A nanobody against a bacterial ArsC family transcriptional regulator

The target, an ArsC family transcriptional regulator or possibly one domain of it: MKLYQYPKCSTCRNAVKFLRAHTVEFQSIDITLQPPTVDELRTMLAAYGGEIGRLFNRSGVRYRELKLKDSLPTMSEAEALALLASDGKLIKRPFLVGTTGPSLVGFKADEWQAVV

The starting nanobody: QVQLVESGGGMVQPGGSLRLSCAASGFTGSDALASWVRRAPGKGPEWVSYILRSKGLKIYADSVKGRFTISRDNAKNTLYLQMNSLKPEDTALYYCARFYWDEYYFLIYWGQGTQVTVSS

A model of the two together, with the target as the first chain:
Amino acid sequence: MKLYQYPKCSTCRNAVKFLRAHTVEFQSIDITLQPPTVDELRTMLAAYGGEIGRLFNRSGVRYRELKLKDSLPTMSEAEALALLASDGKLIKRPFLVGTTGPSLVGFKADEWQAVV
Amino acid sequence: QVQLVESGGGMVQPGGSLRLSCAASGFTGSDALASWVRRAPGKGPEWVSYILRSKGLKIYADSVKGRFTISRDNAKNTLYLQMNSLKPEDTALYYCARFYWDEYYFLIYWGQGTQVTVSS
Repeated sequence: MKLYQYPKCSTCRNAVKFLRAHTVEFQSIDITLQPPTVDELRTMLAAYGGEIGRLFNRSGVRYRELKLKDSLPTMSEAEALALLASDGKLIKRPFLVGTTGPSLVGFKADEWQAVV
Repeated sequence: QVQLVESGGGMVQPGGSLRLSCAASGFTGSDALASWVRRAPGKGPEWVSYILRSKGLKIYADSVKGRFTISRDNAKNTLYLQMNSLKPEDTALYYCARFYWDEYYFLIYWGQGTQVTVSS
């Protein structure tokens, strides 16, 4: 499993604690230095029923600076995926790429039981 | 062969203007967006501006909004960045990036960069 996360993010720290408490092996990747690949983003989008907004860090500074609340509804899916792949600060975190379990964004302990 | 060539960088005094160009050749598909990215000394990449294929939507970082204008010339396959009211903090290596989407592949092409230096 790969976990794209940011060490200073409390939600990411909670996800790491959860996985370690359940003895789950994973590769931790700093999402701001190496964002998920387009294939990983497309897989995650499919897991969330095509709801591209679910993949964005909507509370983030970058999201607000780029005024994405106003422009995202007018983007095509291809454009939105390209934007996410271009700037890891825009991607909702933690971002878990599953291998035998589901792929998940944002930590919720009840949802993350499926990967343990 | 896909190539991106940036030009138009140089030295300029604060308050000056520059126009960057990024000529593209060898592309055989549709891009999803094009962008300008800058890297200041000792800092990570900063995405400055995007131009999206959809309706030519233009997006700017707050640090450059109102001073920089992104545009494209489809006939020449060239991306531009008009930079006005330049500040010392705009000093950086400026790259263009072109983001291609086909049905299954997403490809990112980068130029080599052009240096912009703003100093007295």

Residues are numbered sequentially along each chain, not by an antibody scheme. The site on the target is mostly helical. M75, A78, A82 and L83 form a nonpolar patch beside E79 and S86, with V38 and R42 toward the nanobody's CDR3, and R62, E65 and L66 toward its framework and CDR2. All structures and binding changes here are computed predictions, not measurements. Each variant is compared with the parent, the best design up to that point.

We begin with A32L/L52F. In CDR1, A32 only grazes target A78 and E79, while L52 in CDR2 lies against target M75 and E79. The predicted binding verdict is strongly favorable, and this variant becomes the parent. L32 now rests on A78, and F52 also reaches target L83. Binder S54 gains a hydrogen bond to E79 and binder L57 meets target S71 and M75, although binder W101 leaves A78. The larger side chains probably cover the patch better, but their contributions cannot be separated.

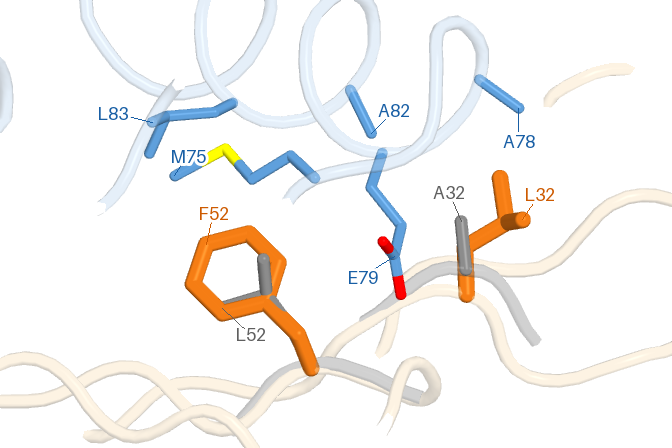
A32L/L52F near target M75, A78, E79 and L83, with old side chains gray, new ones orange and target residues blue. Dashes in these pictures mark polar contacts in a single prediction; the text goes by what most predictions agree on, which may be fewer bonds.

F99D replaces a CDR3 ring that covers target A82 and S86. Upon this substitution, the complex is predicted to form far less readily. D99 hardly reaches A82, and binder Y50 loses its hydrogen bond to S86. A short carboxylate is probably a poor partner for this uncharged surface.

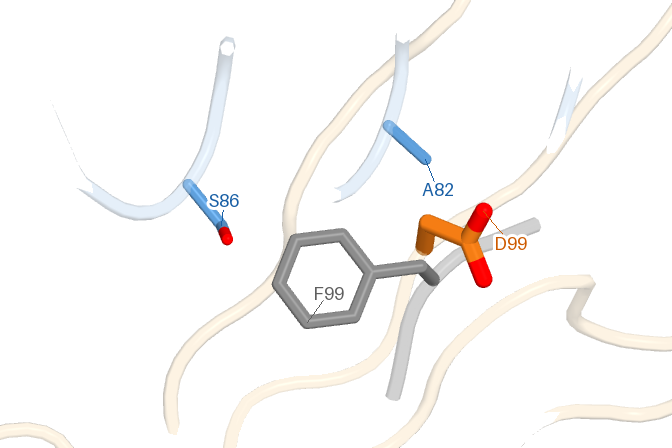
F99D beside target A82 and S86.

L32K/R53N changes the leucine on target A78 and an arginine whose backbone hydrogen-bonds to target E79. The variant shows a loss of predicted affinity. Both new residues merely brush E79, and binder S54 loses its backbone bond to it too. Lost nonpolar contact, a shifted CDR2 or both could be responsible.

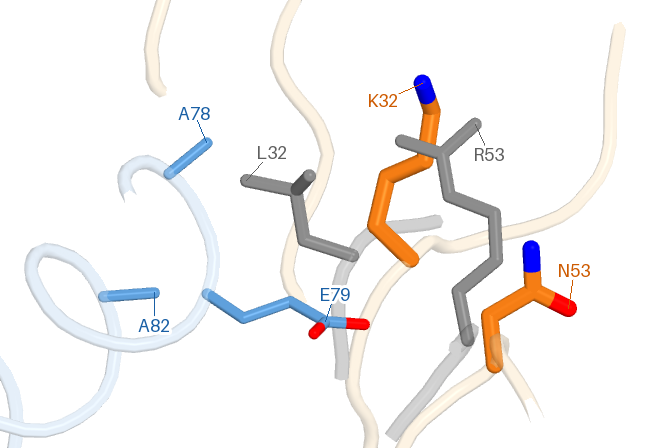
L32K/R53N with target A78, E79 and A82.

In W101E/I108E, the tryptophan lies against target R42, while the isoleucine has no lasting contact. The computed verdict is neutral, and the parent stays. E101 only skims target A78, and E108 remains unengaged, suggesting that the tryptophan's contact is dispensable.

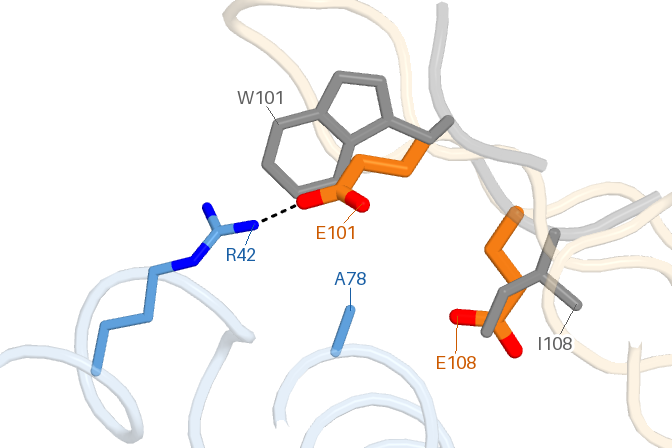
W101E/I108E with target R42 and A78.

Y50L/F99I exchanges two rings: Y50 touches target L83 and hydrogen-bonds to target S86, while F99 covers A82 and S86. The modelled complex forms less readily. L50 meets target L66 instead, I99 keeps only A82, and binder W47 loses its contacts with target R62 and S86. The weaker hold around S86 is a plausible cause.

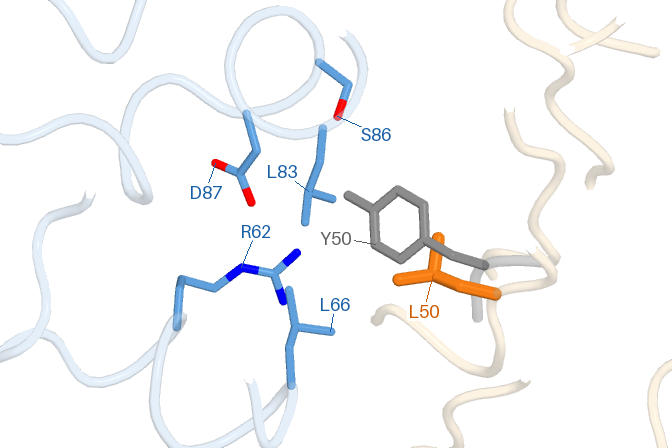
Y50L among target R62, L66, L83 and S86.

S54M/F106N alters the serine bonded to target E79 and a CDR3 ring on target V38, A82 and A85. Predicted affinity falls steeply. No reliable pose emerges, so I can only suspect the removal of a hydrogen-bonding hydroxyl, of nonpolar cover, or of both.

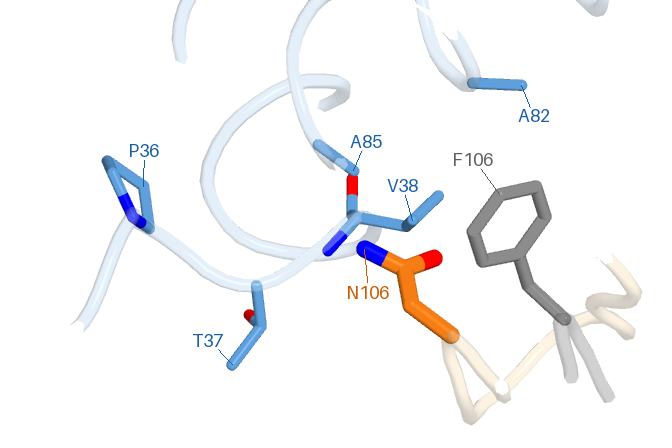
F106N laid onto the parent's pose, near target V38, A82 and A85.

W101E/F106E puts acids in place of the rings on target R42 and on target V38, A82 and A85. For this pair the predicted verdict is neutral, and the parent is retained. E106 forms a salt bridge with R42, E101 scarcely touches the target, and binder Y50 switches its hydrogen bond from target S86 to D87. The salt bridge may repay the lost packing.

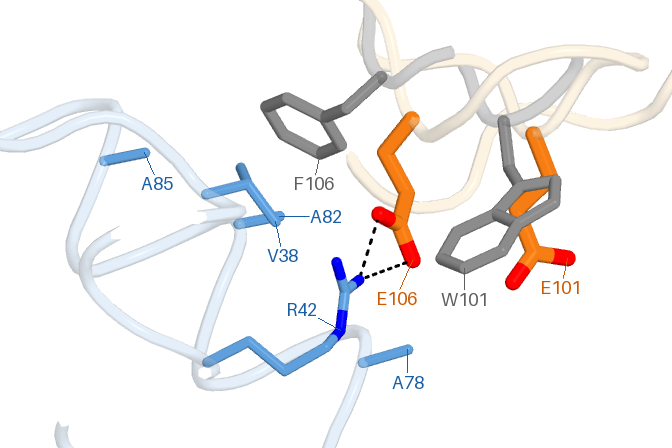
W101E/F106E with target V38, R42, A78 and A82.

L32R/L33H changes neighboring CDR1 leucines, the first on target A78 and the second on target A82 and L83. With both substitutions, the complex is expected to form far less readily. The binder cannot be placed with confidence, perhaps because polar side chains suit this nonpolar helix face poorly.

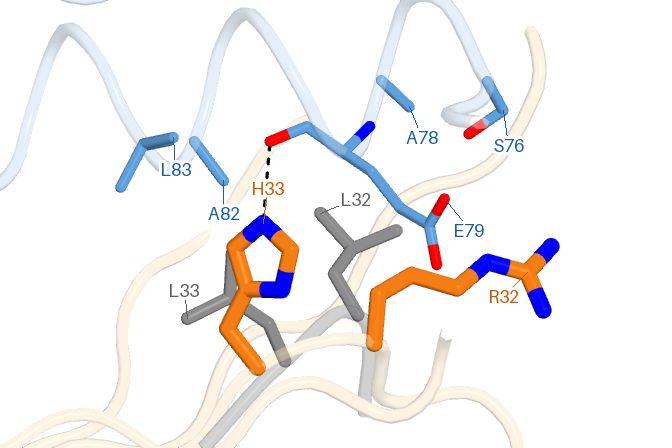
L32R/L33H near target A78, E79, A82 and L83.

Y50L now appears alone, replacing the tyrosine on target L83 and S86. The result is a large loss of predicted affinity, with no dependable pose. Leucine offers neither the ring nor the hydroxyl, and either may matter. The contacts do not explain why the loss is milder alongside F99I.

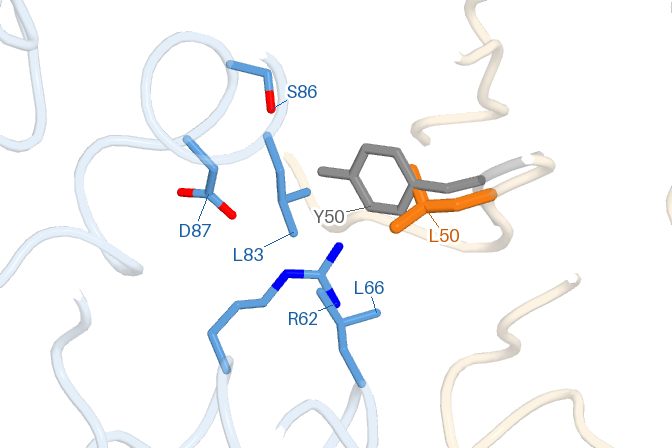
Y50L with target L66, L83, S86 and D87.

F52Y adds a hydroxyl to the ring lying on target M75, E79 and L83. The computed verdict is strongly unfavorable. Y52 keeps M75 and E79 but loses L83. The hydroxyl may be awkward to bury here, though so small a contact change hardly accounts for the size of the drop.

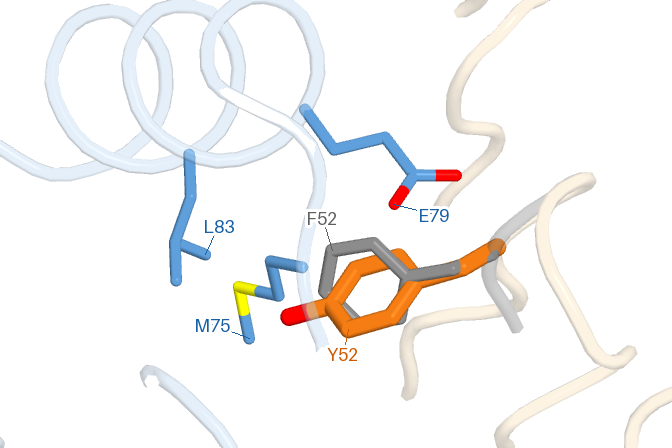
F52Y against target M75, E79 and L83.

L32F/S54G enlarges the residue on target A78 and removes the side chain bonded to target E79. The modelled complex forms much less readily, and its geometry is uncertain. Crowding at position 32 and a looser CDR2 lacking its hydroxyl are both possible reasons.

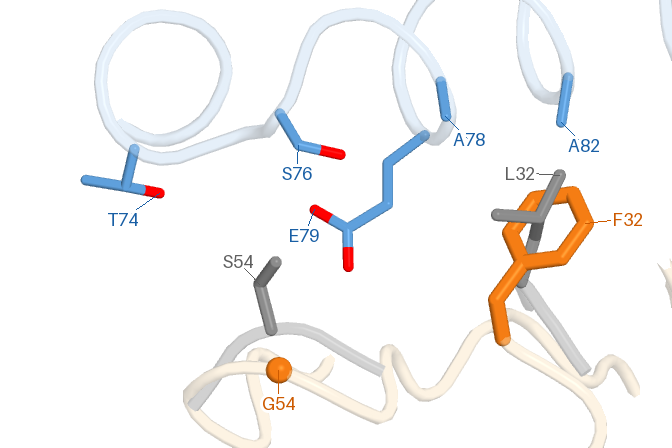
L32F/S54G near target S76, A78 and E79.

F52W/I59L changes the ring on target M75, E79 and L83 and the isoleucine on target L66. Predicted affinity drops sharply. Both new residues keep those partners, and binder K55 gains a hydrogen bond to the backbone of target T74. However, binder L32, L33 and R53 lose contacts with target A78, L83 and E79, respectively. The bulkier indole may displace its neighbors, but I59L could contribute.

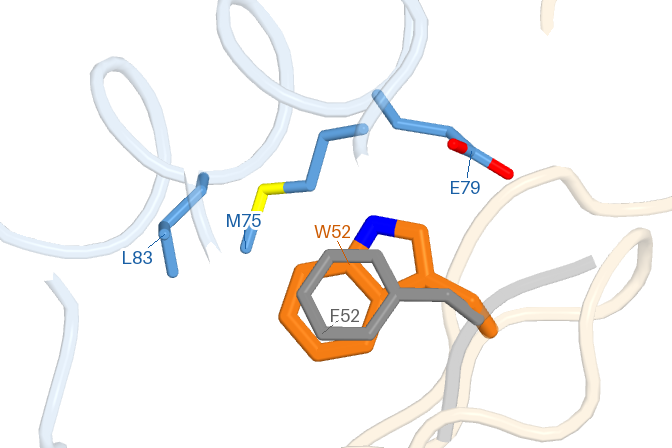
F52W against target M75, E79 and L83.

Y50L/L57I replaces the tyrosine on target L83 and S86 and the leucine on target S71 and M75. Here the predicted verdict is strongly unfavorable, with no trustworthy pose. Y50L does much the same alone, so we learn little about L57I.

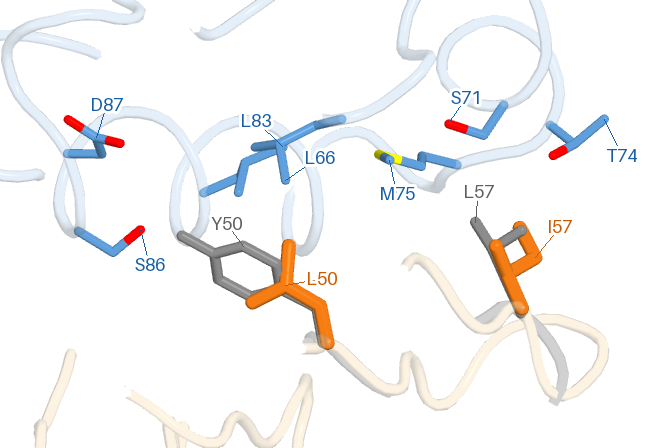
Y50L/L57I with target S71, M75, L83 and S86.

L33N/S54N swaps the leucine on target A82 and L83 and the serine bonded to target E79 for amides. The complex is predicted to form far less readily, and its arrangement is unresolved. N33 may be too polar for the patch, or N54 may not reproduce serine's bonding geometry.

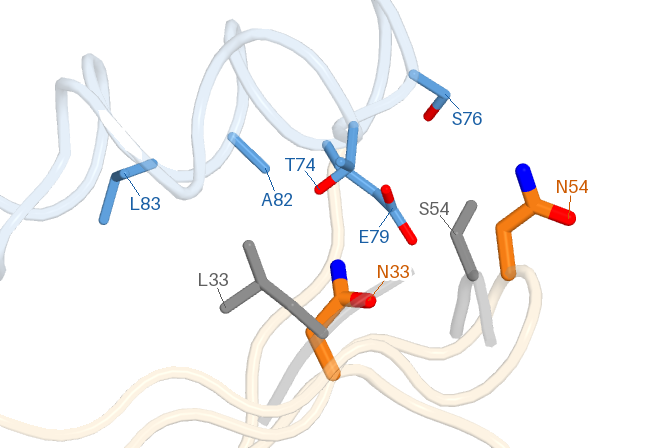
L33N/S54N near target E79, A82 and L83.

D31L/L107R changes a CDR1 and a CDR3 residue, neither in steady contact with the target. Predicted affinity is about level, and the parent stands. Neither new side chain engages the target, which probably explains the tolerance for altered charge.

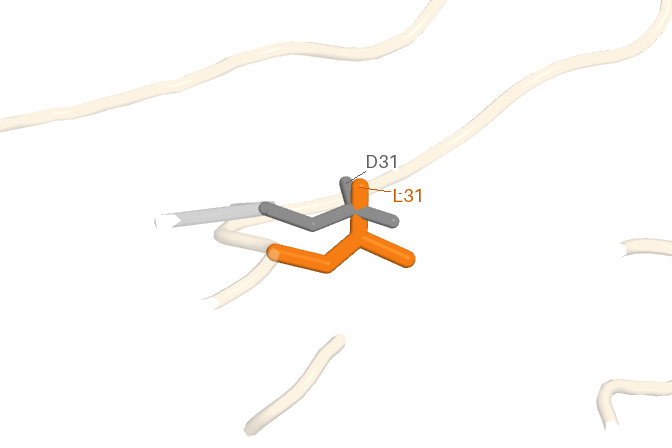
D31L, with no target residue near enough to draw.

L33W/I59R replaces the leucine on target A82 and L83 and the isoleucine on target L66. The modelled verdict is strongly unfavorable. Without a credible pose, I can only suggest excess bulk at position 33 or a charge against nonpolar surface at 59.

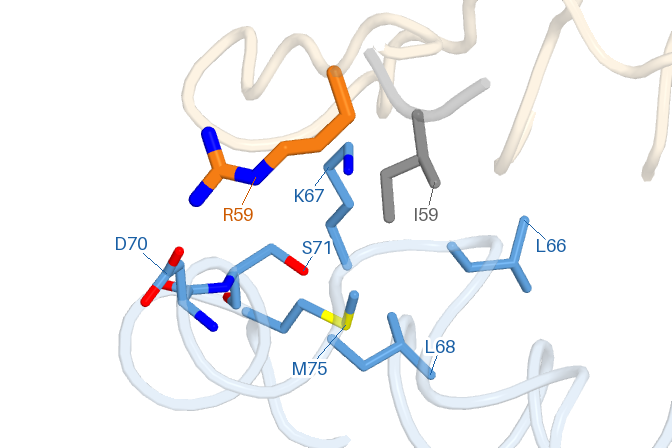
I59R near target L66, K67, S71 and M75.

W101E/Y104G changes the tryptophan on target R42 and a CDR3 tyrosine with no persistent contact. The complex is predicted to form more readily, and this variant becomes the parent. E101 only grazes target A78, as G104 does R42, but binder L32 now reaches target E79 and binder F106 reaches A78. Glycine may let the loop settle better. The earlier neutral variants containing W101E point toward Y104G, though it is not tested alone.

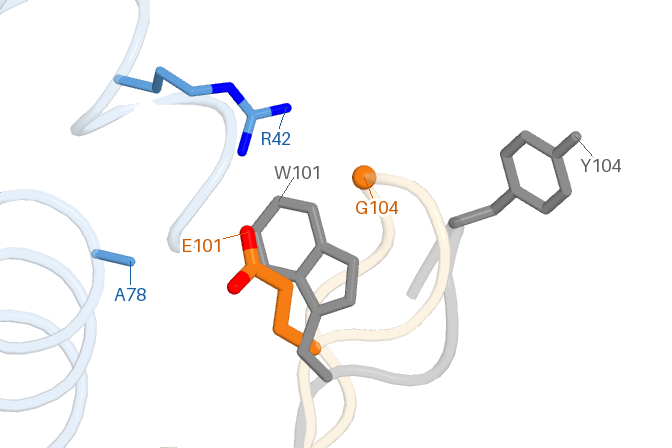
W101E/Y104G with target R42 and A78.

On this parent, L32K/F106V replaces the leucine on target A78 and E79 and the ring on target V38 and A78. The variant suffers a large loss of predicted affinity. K32 barely reaches E79, while V106 touches V38 and target A82. Both positions let go of A78, a plausible cause that cannot be assigned to either alone.

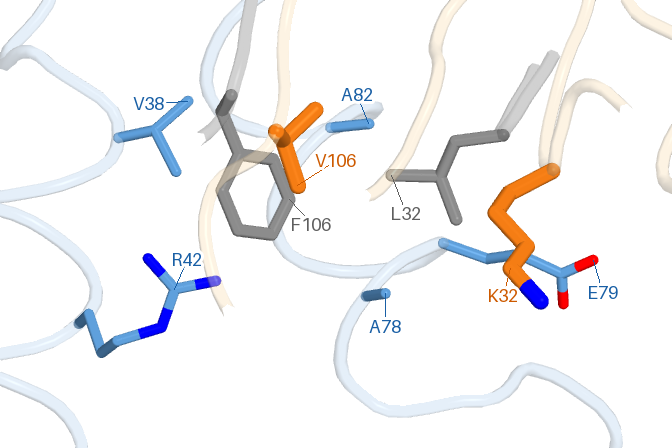
L32K/F106V with target V38, A78, E79 and A82.

F106I changes only the ring on target V38 and A78. The predicted verdict is favorable, and the substitution is kept. I106 has the same partners, so the contacts do not explain the gain; its branched shape may simply fit better.

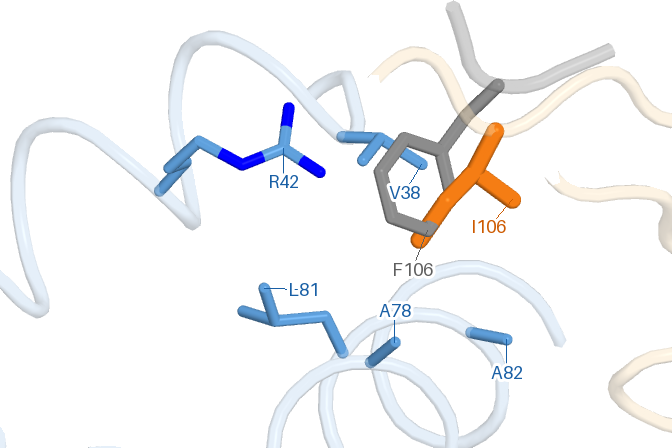
F106I among target V38, R42, A78, L81 and A82.

The best design overall is A32L/L52F/W101E/Y104G/F106I. It is predicted to bind far better than the start, with moderate confidence in the modelled interface.

Its sequence: QVQLVESGGGMVQPGGSLRLSCAASGFTGSDLLASWVRRAPGKGPEWVSYIFRSKGLKIYADSVKGRFTISRDNAKNTLYLQMNSLKPEDTALYYCARFYEDEGYILIYWGQGTQVTVSS

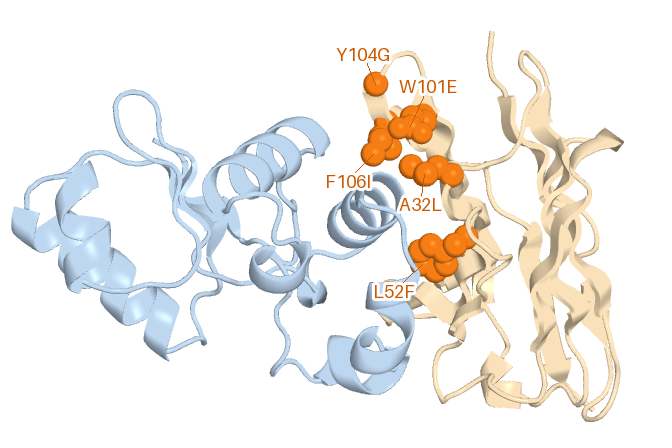
The whole final complex, with the target pale blue, the binder pale orange and side chains that differ from the start as orange spheres.

The predictions favor closely fitted nonpolar side chains over target M75, A78, A82 and L83: leucines at binder positions 32 and 33, and phenylalanines at 52 and 99. Around these, they favor binder Y50 hydrogen-bonded to target S86, and binder S54 and the R53 backbone bonded to target E79. Binder L57 and I59 extend the nonpolar contact to target M75 and L66. The evidence is firmest at 50, 52, 99 and 106, where single substitutions isolate the effect.

Toward target V38 and R42 there is more freedom. The favored CDR3 has isoleucine at 106, does without the tryptophan at 101, and carries glycine at 104, whose backbone hydrogen-bonds to R42 in the final model. Charge appears tolerable at binder 101, 106, 107 and 108. The predictions argue against leucine at 50, tyrosine at 52 and aspartate at 99 and, from paired substitutions only, against polar or aromatic residues at 32 and 33, tryptophan at 52, and replacing S54.